Antibody edits against a HypC/HybG/HupF family chaperone

A glutamate on a strand stands out among the hydrophobic and polar side chains of this site on the HypC/HybG/HupF family hydrogenase formation chaperone from Spartinivicinus. The binder was an antibody Fv. All structures and binding effects described here were computed, and none was measured.

Target sequence: MCLGIPAKIIAITDLANSLALAETAGVQRQVSVAMLTLKGKTIESLVGEWVLLHVGFAMALINQEEADRALDLLAQMDPDSQ

Starting design: VH: QVQLQESGPGLVKPSETLSLTCTVSGGSISNAKAQWGWIRQPPGKGLEWIGSIYASGSTYYNPSLKSRVTISVDTSKNQFSLKMNSMTAADTAVYYCARAQIYIDKEKWGQVTPAIAYWGQGTLVTVSS VL: QSALTQPPSVSGAPGQRVAISCTGSSAFSLGDSAVHWYQQLPRTAPKLLIYGNSNRPSGVPDRFSGSQSGTSASLVITGLQPEDEADYFCQSRDSSVGARVFGTGTKVTVL

HC and LC mark the antibody's heavy and light chains, each numbered sequentially; residues without a chain label belong to the target. Each mutant was built on and compared with the reference, the best design up to that point.

Mutant 1. The edits were S to R at HC position 56, Y to R at HC position 60 and R to S at LC position 93. HC S56 and LC R93 had hydrogen-bonded to the backbones of I10 and G26, respectively, and HC Y60 to E23 and Q28. Predicted affinity was about unchanged. HC R60 formed a salt bridge with E23, perhaps offsetting losses elsewhere: HC R56 only grazed E44 and V47, and LC S93 had no lasting contact.

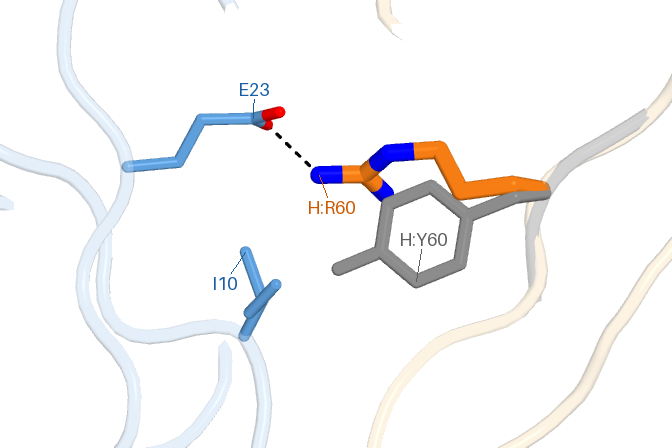
Y to R at HC position 60 near I10 and E23, with the old side chain gray, the new one orange and target residues blue. Here and below, any dashes link polar atoms that lie close in one sampled model; the text follows the consensus of the predictions, so the two can differ.

Mutant 2. HC Y60, in CDR-H2, which lay against E23 as well as bonding to it and Q28, became K. Predicted binding was weaker. The complex could not be modelled reliably, but a positive charge near E23 was apparently no substitute for the ring and hydroxyl.

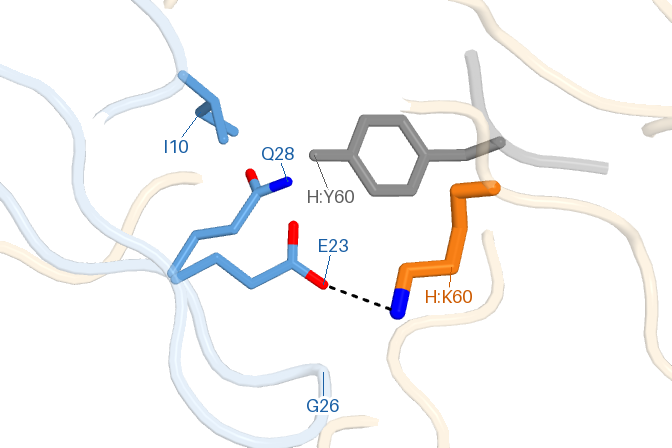
Y to K at HC position 60, with I10, E23, G26 and Q28.

Mutant 3. Y to S at HC position 54 was paired with R to N at LC position 93. The tyrosine had touched I10, L21 and Q28, and the arginine the G26 backbone. The pair scored below the reference, with an uncertain placement. Either shortened side chain may have fallen short of its partners.

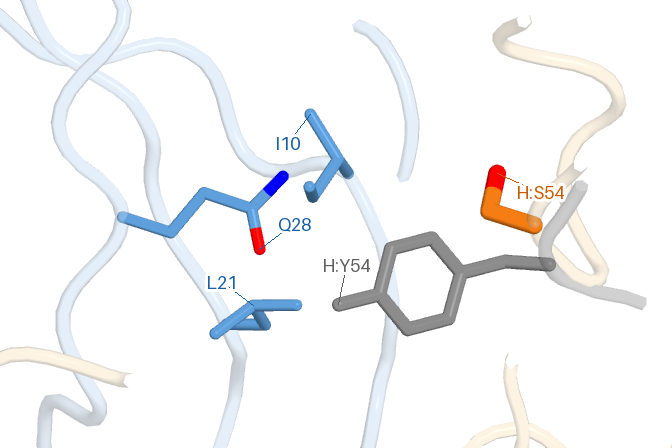
Y to S at HC position 54, with I10, L21 and Q28.

Mutant 4. CDR-H1 took three edits: A to L at HC position 32, A to V at 34 and Q to S at 35. Only HC A32 had reached the target, brushing I12 and T13. The set was computed to be favorable and became the reference. HC L32 nestled against I12, E44 and V47 and made a backbone-to-backbone hydrogen bond with I12, while HC Y54 traded Q28 for A11. Added nonpolar contact is a plausible cause, though the other two edits, still out of contact, may have shaped the loop.

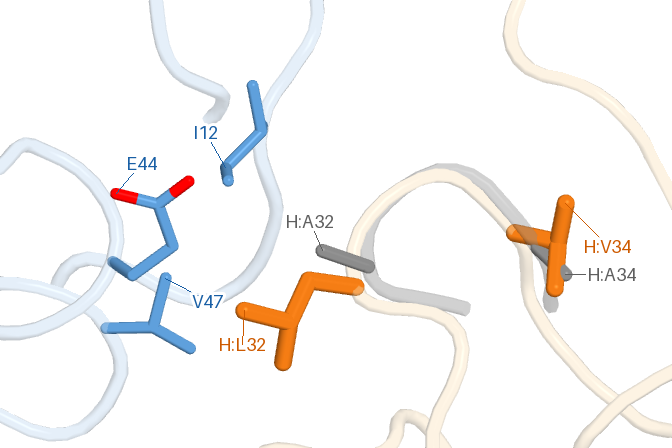
A to L at HC position 32 and A to V at 34, with I12, E44 and V47.

Mutant 5. The edits, all in HC, were Y to T at position 54, I to G at 104 and G to R at 110. HC Y54 had covered I10, A11 and L21, HC I104 had met T13 and Q30, and HC G110 had skimmed Q28 and R29. Predicted affinity was far lower, and no dependable structure emerged. Lost packing or an arginine close to R29 could each be responsible.

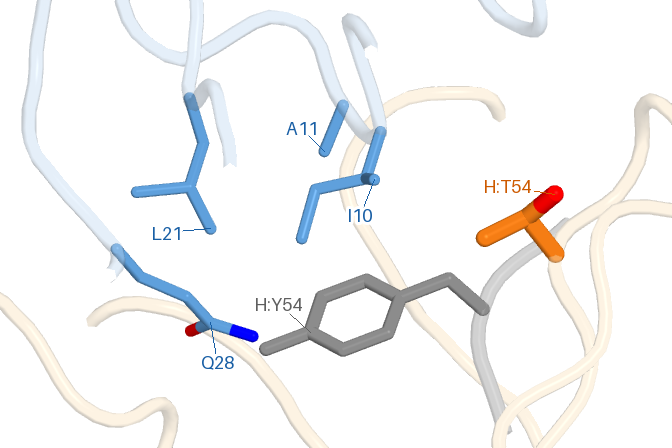
Y to T at HC position 54, with I10, A11, L21 and Q28.

Mutant 6. Y to K at HC position 54 came with S to D at HC position 58; both old residues had rested on I10. This was expected to hurt badly. The pose was uncertain, but two charges beside a hydrophobic patch would probably be costly to bury.

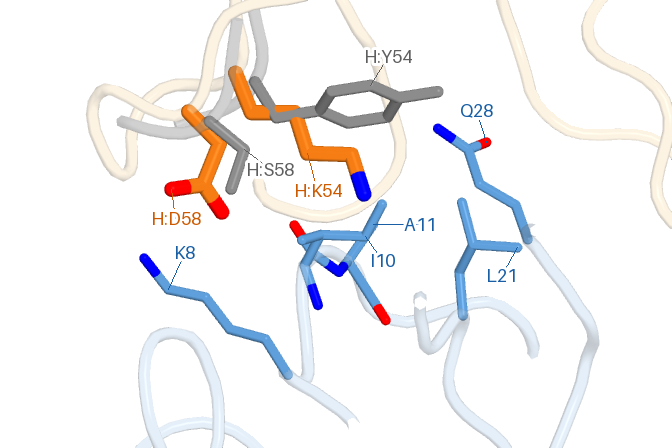
Y to K at HC position 54 and S to D at 58, with K8, I10, A11, L21 and Q28.

Mutant 7. HC Y60, by then touching I10 and bonded to E23, became H. The mutant scored level with the reference, which stayed. Histidine kept both the hydrogen bond and the close fit to E23, suggesting that another polar ring can serve.

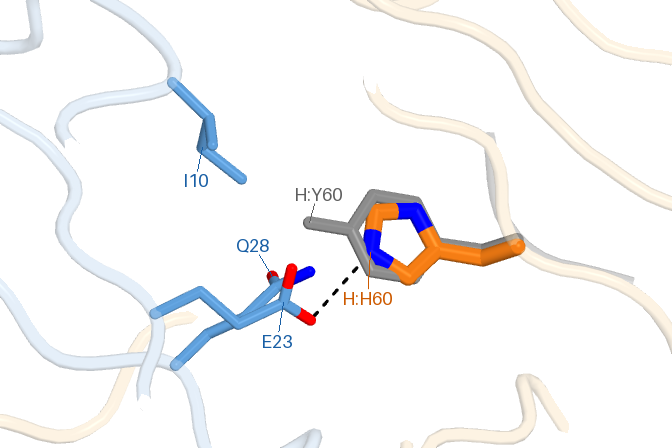
Y to H at HC position 60, with I10, E23 and Q28.

Mutant 8. The same tyrosine, the partner of I10 and E23, was changed to I. Predicted binding was much weaker, with no trustworthy pose. Isoleucine cannot hydrogen-bond through its side chain, which may have left the E23 carboxylate poorly satisfied.

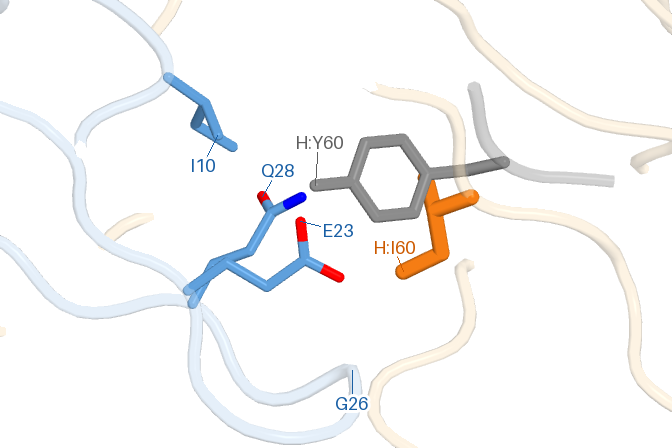
Y to I at HC position 60, with I10, E23, G26 and Q28.

Mutant 9. The edits were S to T at HC position 56 and S to R at HC position 58. Both serines had touched I10, and the first had bonded to its backbone. Together they were computed to be unfavorable. The structure was unresolved; crowding at I10 and repulsion from K8 are both possibilities.

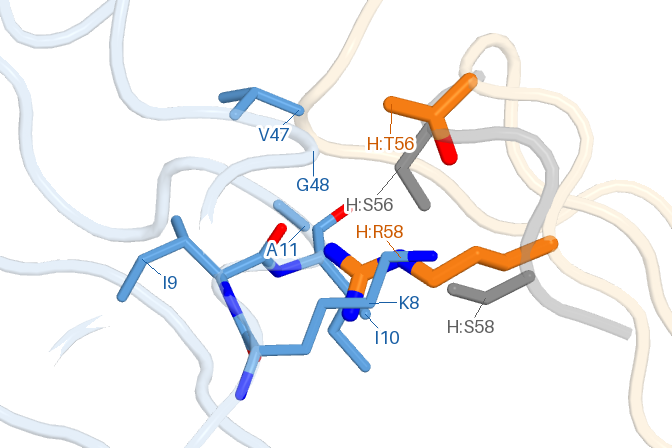
S to T at HC position 56 and S to R at 58, with K8, I10, A11 and V47.

Mutant 10. HC S58, lying against I10, became N. Predicted affinity was lower. With the placement in doubt, no contacts explain why so modest an edit mattered.

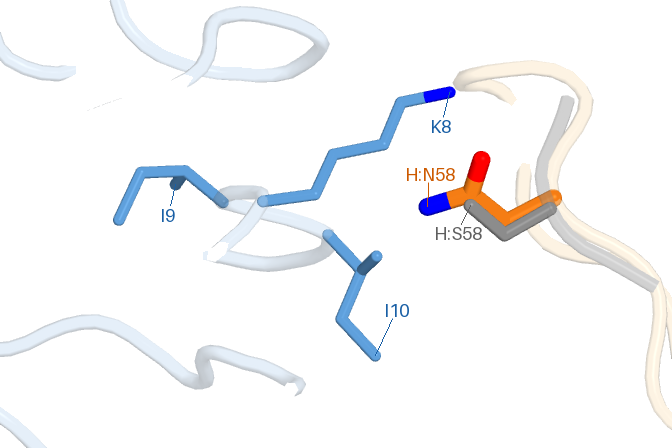
S to N at HC position 58, with K8, I9 and I10.

Mutant 11. This one combined L to Y at HC position 32, S to T at 56 and V to W at 112. The old residues had met I12, E44 and V47; I10; and L21, respectively. It scored far below the reference and could not be placed with confidence. Two large rings may have overfilled spaces suited to aliphatic side chains, though no edit was isolated.

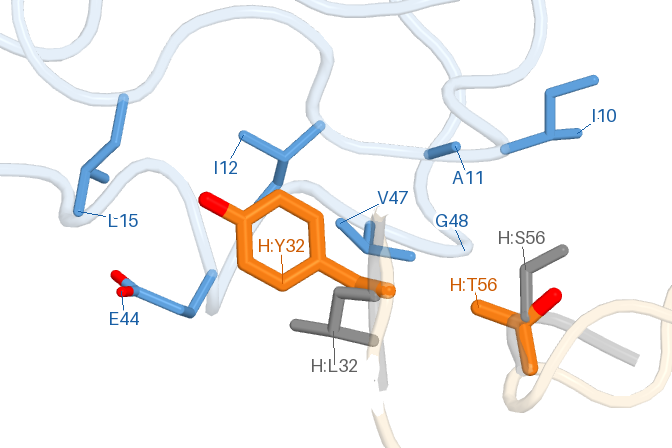
L to Y at HC position 32 and S to T at 56, with I10, I12, E44 and V47.

Mutant 12. I to V at HC position 104 shortened the CDR-H3 residue lying on T13 and Q30. Predicted binding was stronger, and this became the reference. Valine kept both partners, while HC Y60 lost I10. The smaller side chain may fit more easily, but the contacts do not explain the gain.

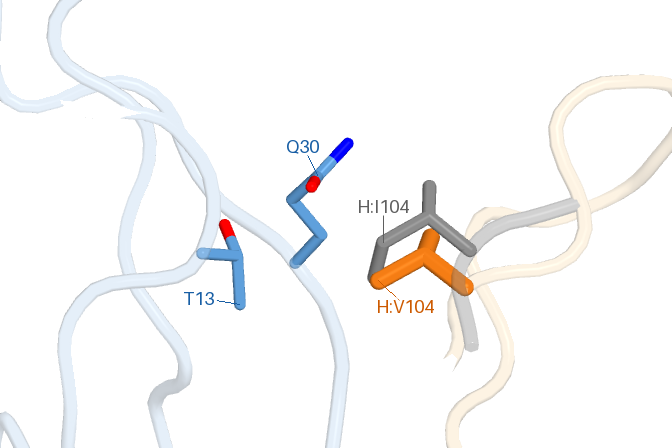
I to V at HC position 104, with T13 and Q30.

Mutant 13. L to I at HC position 32 accompanied V to T at HC position 104. The leucine had met I12, E44 and V47, and the valine T13 and Q30. The combination was expected to hurt. HC I32 retained its contacts, HC T104 hardly reached its partners, and HC S58 left I10. Either the new hydroxyl or the shifted branch point could have spoiled the fit.

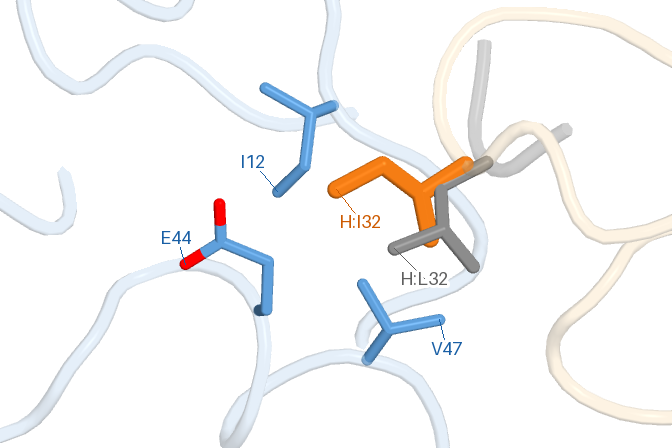
L to I at HC position 32, with I12, E44 and V47.

Mutant 14. HC S58, still on I10, became Q. Predicted affinity held about steady, and the reference stayed. Glutamine kept I10 and hydrogen-bonded to K8, but HC S56 lost its bond to the I10 backbone, perhaps an even trade.

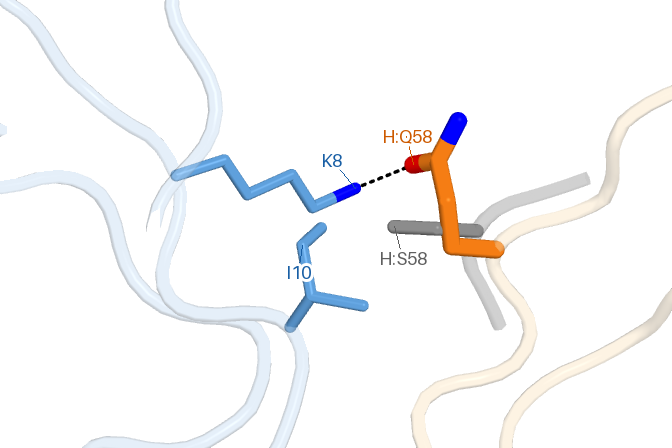
S to Q at HC position 58, with K8 and I10.

Mutant 15. The edits were S to A at HC position 56, Y to N at HC position 60 and P to R at LC position 57. The serine had bonded to the I10 backbone and the tyrosine to E23; the proline had no steady partner. The mutant scored below the reference. HC N60 bonded to E23 and Q28 without the ring's packing, HC A56 only brushed V47 and G48, and LC R57 stayed clear. The losses seemingly outweighed new hydrogen bonds from HC Y54 and HC S58.

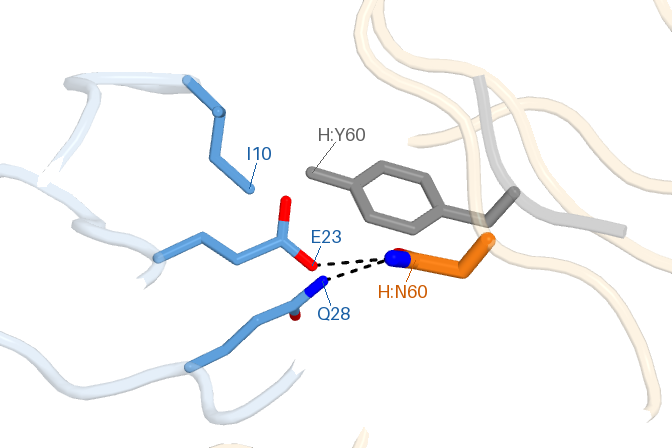
Y to N at HC position 60, with I10, E23 and Q28.

Mutant 16. S to T at HC position 58 was joined by G to R at LC position 98, in CDR-L3. The serine had touched I10, and the glycine nothing consistently. Predicted binding was much stronger, making this the reference. HC T58 hydrogen-bonded to K8, LC R98 lay against G26, and both LC R98 and LC R93 formed salt bridges with E23. HC V112 also regained a backbone bond with Q28. Charge pairing likely contributed, since a K8 bond brought no net gain in mutant 14, but neither edit was tested alone.

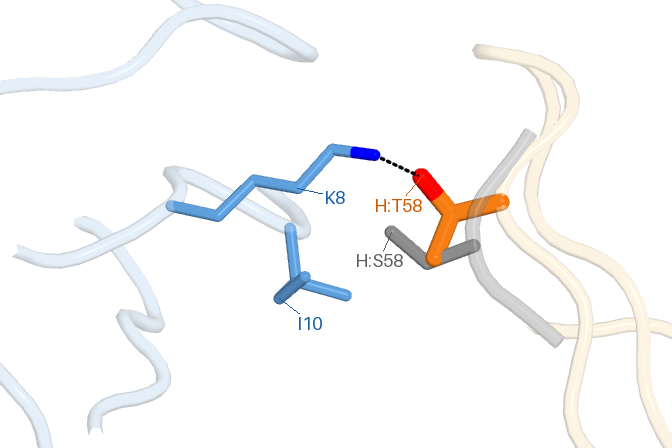
S to T at HC position 58, with K8 and I10.

Mutant 17. HC L32, set against I12, E44 and V47, became V. The edit was computed to be highly unfavorable. Valine kept those partners, but in CDR-H3, HC Q111 lost V27 and HC V112 its Q28 bond, while CDR-H2 contacts rearranged. The shorter side chain may have shifted how the whole Fv sat.

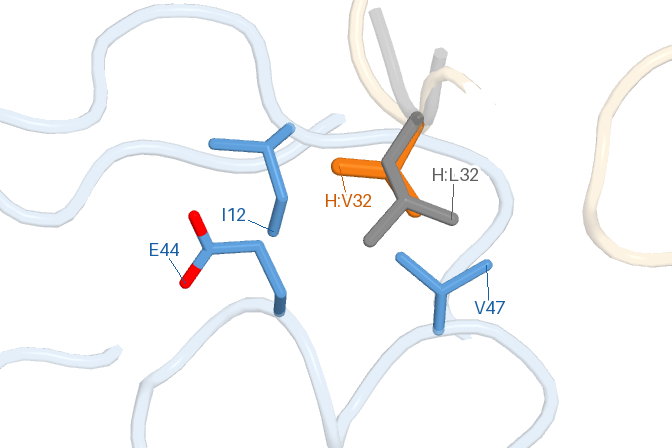
L to V at HC position 32, with I12, E44 and V47.

Mutant 16 was the best overall, with a confidently modelled interface and predicted affinity far above the start. It carried HC L32, HC V34, HC S35, HC T58, HC V104 and LC R98.

Final design: VH: QVQLQESGPGLVKPSETLSLTCTVSGGSISNLKVSWGWIRQPPGKGLEWIGSIYASGTTYYNPSLKSRVTISVDTSKNQFSLKMNSMTAADTAVYYCARAQIYVDKEKWGQVTPAIAYWGQGTLVTVSS VL: QSALTQPPSVSGAPGQRVAISCTGSSAFSLGDSAVHWYQQLPRTAPKLLIYGNSNRPSGVPDRFSGSQSGTSASLVITGLQPEDEADYFCQSRDSSVRARVFGTGTKVTVL

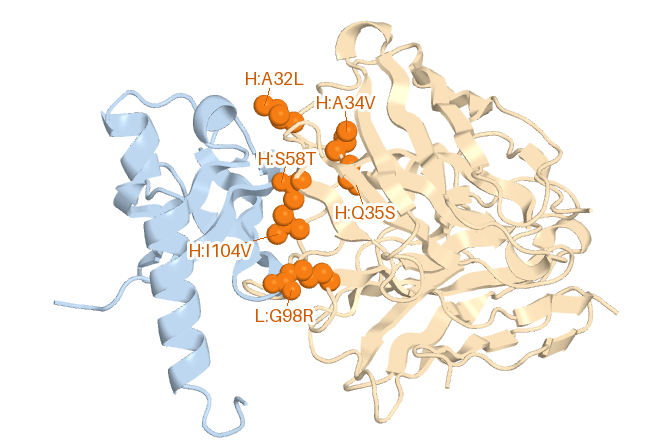
The final complex, with the target pale blue, the binder pale orange and side chains that differ from the start as orange spheres.

The predictions favor surrounding E23 with hydrogen-bond donors and positive charge: a polar ring at HC position 60 and arginines at LC positions 93 and 98. They also favor nonpolar cover along the neighboring surface, with leucine at HC position 32 against I12 and V47, tyrosine at HC position 54 over I10 and A11, and valine at HC position 104 on T13 and Q30. Threonine at HC position 58 can reach K8, and backbone bonds to I12 and Q28 appear worth preserving. The predictions argue against lysine or isoleucine at HC position 60, asparagine at 58 and valine at 32. Less certainly, since these edits came in combinations, they discourage replacing HC Y54, putting charge at HC position 58, or adding bulky rings at HC positions 32 and 112.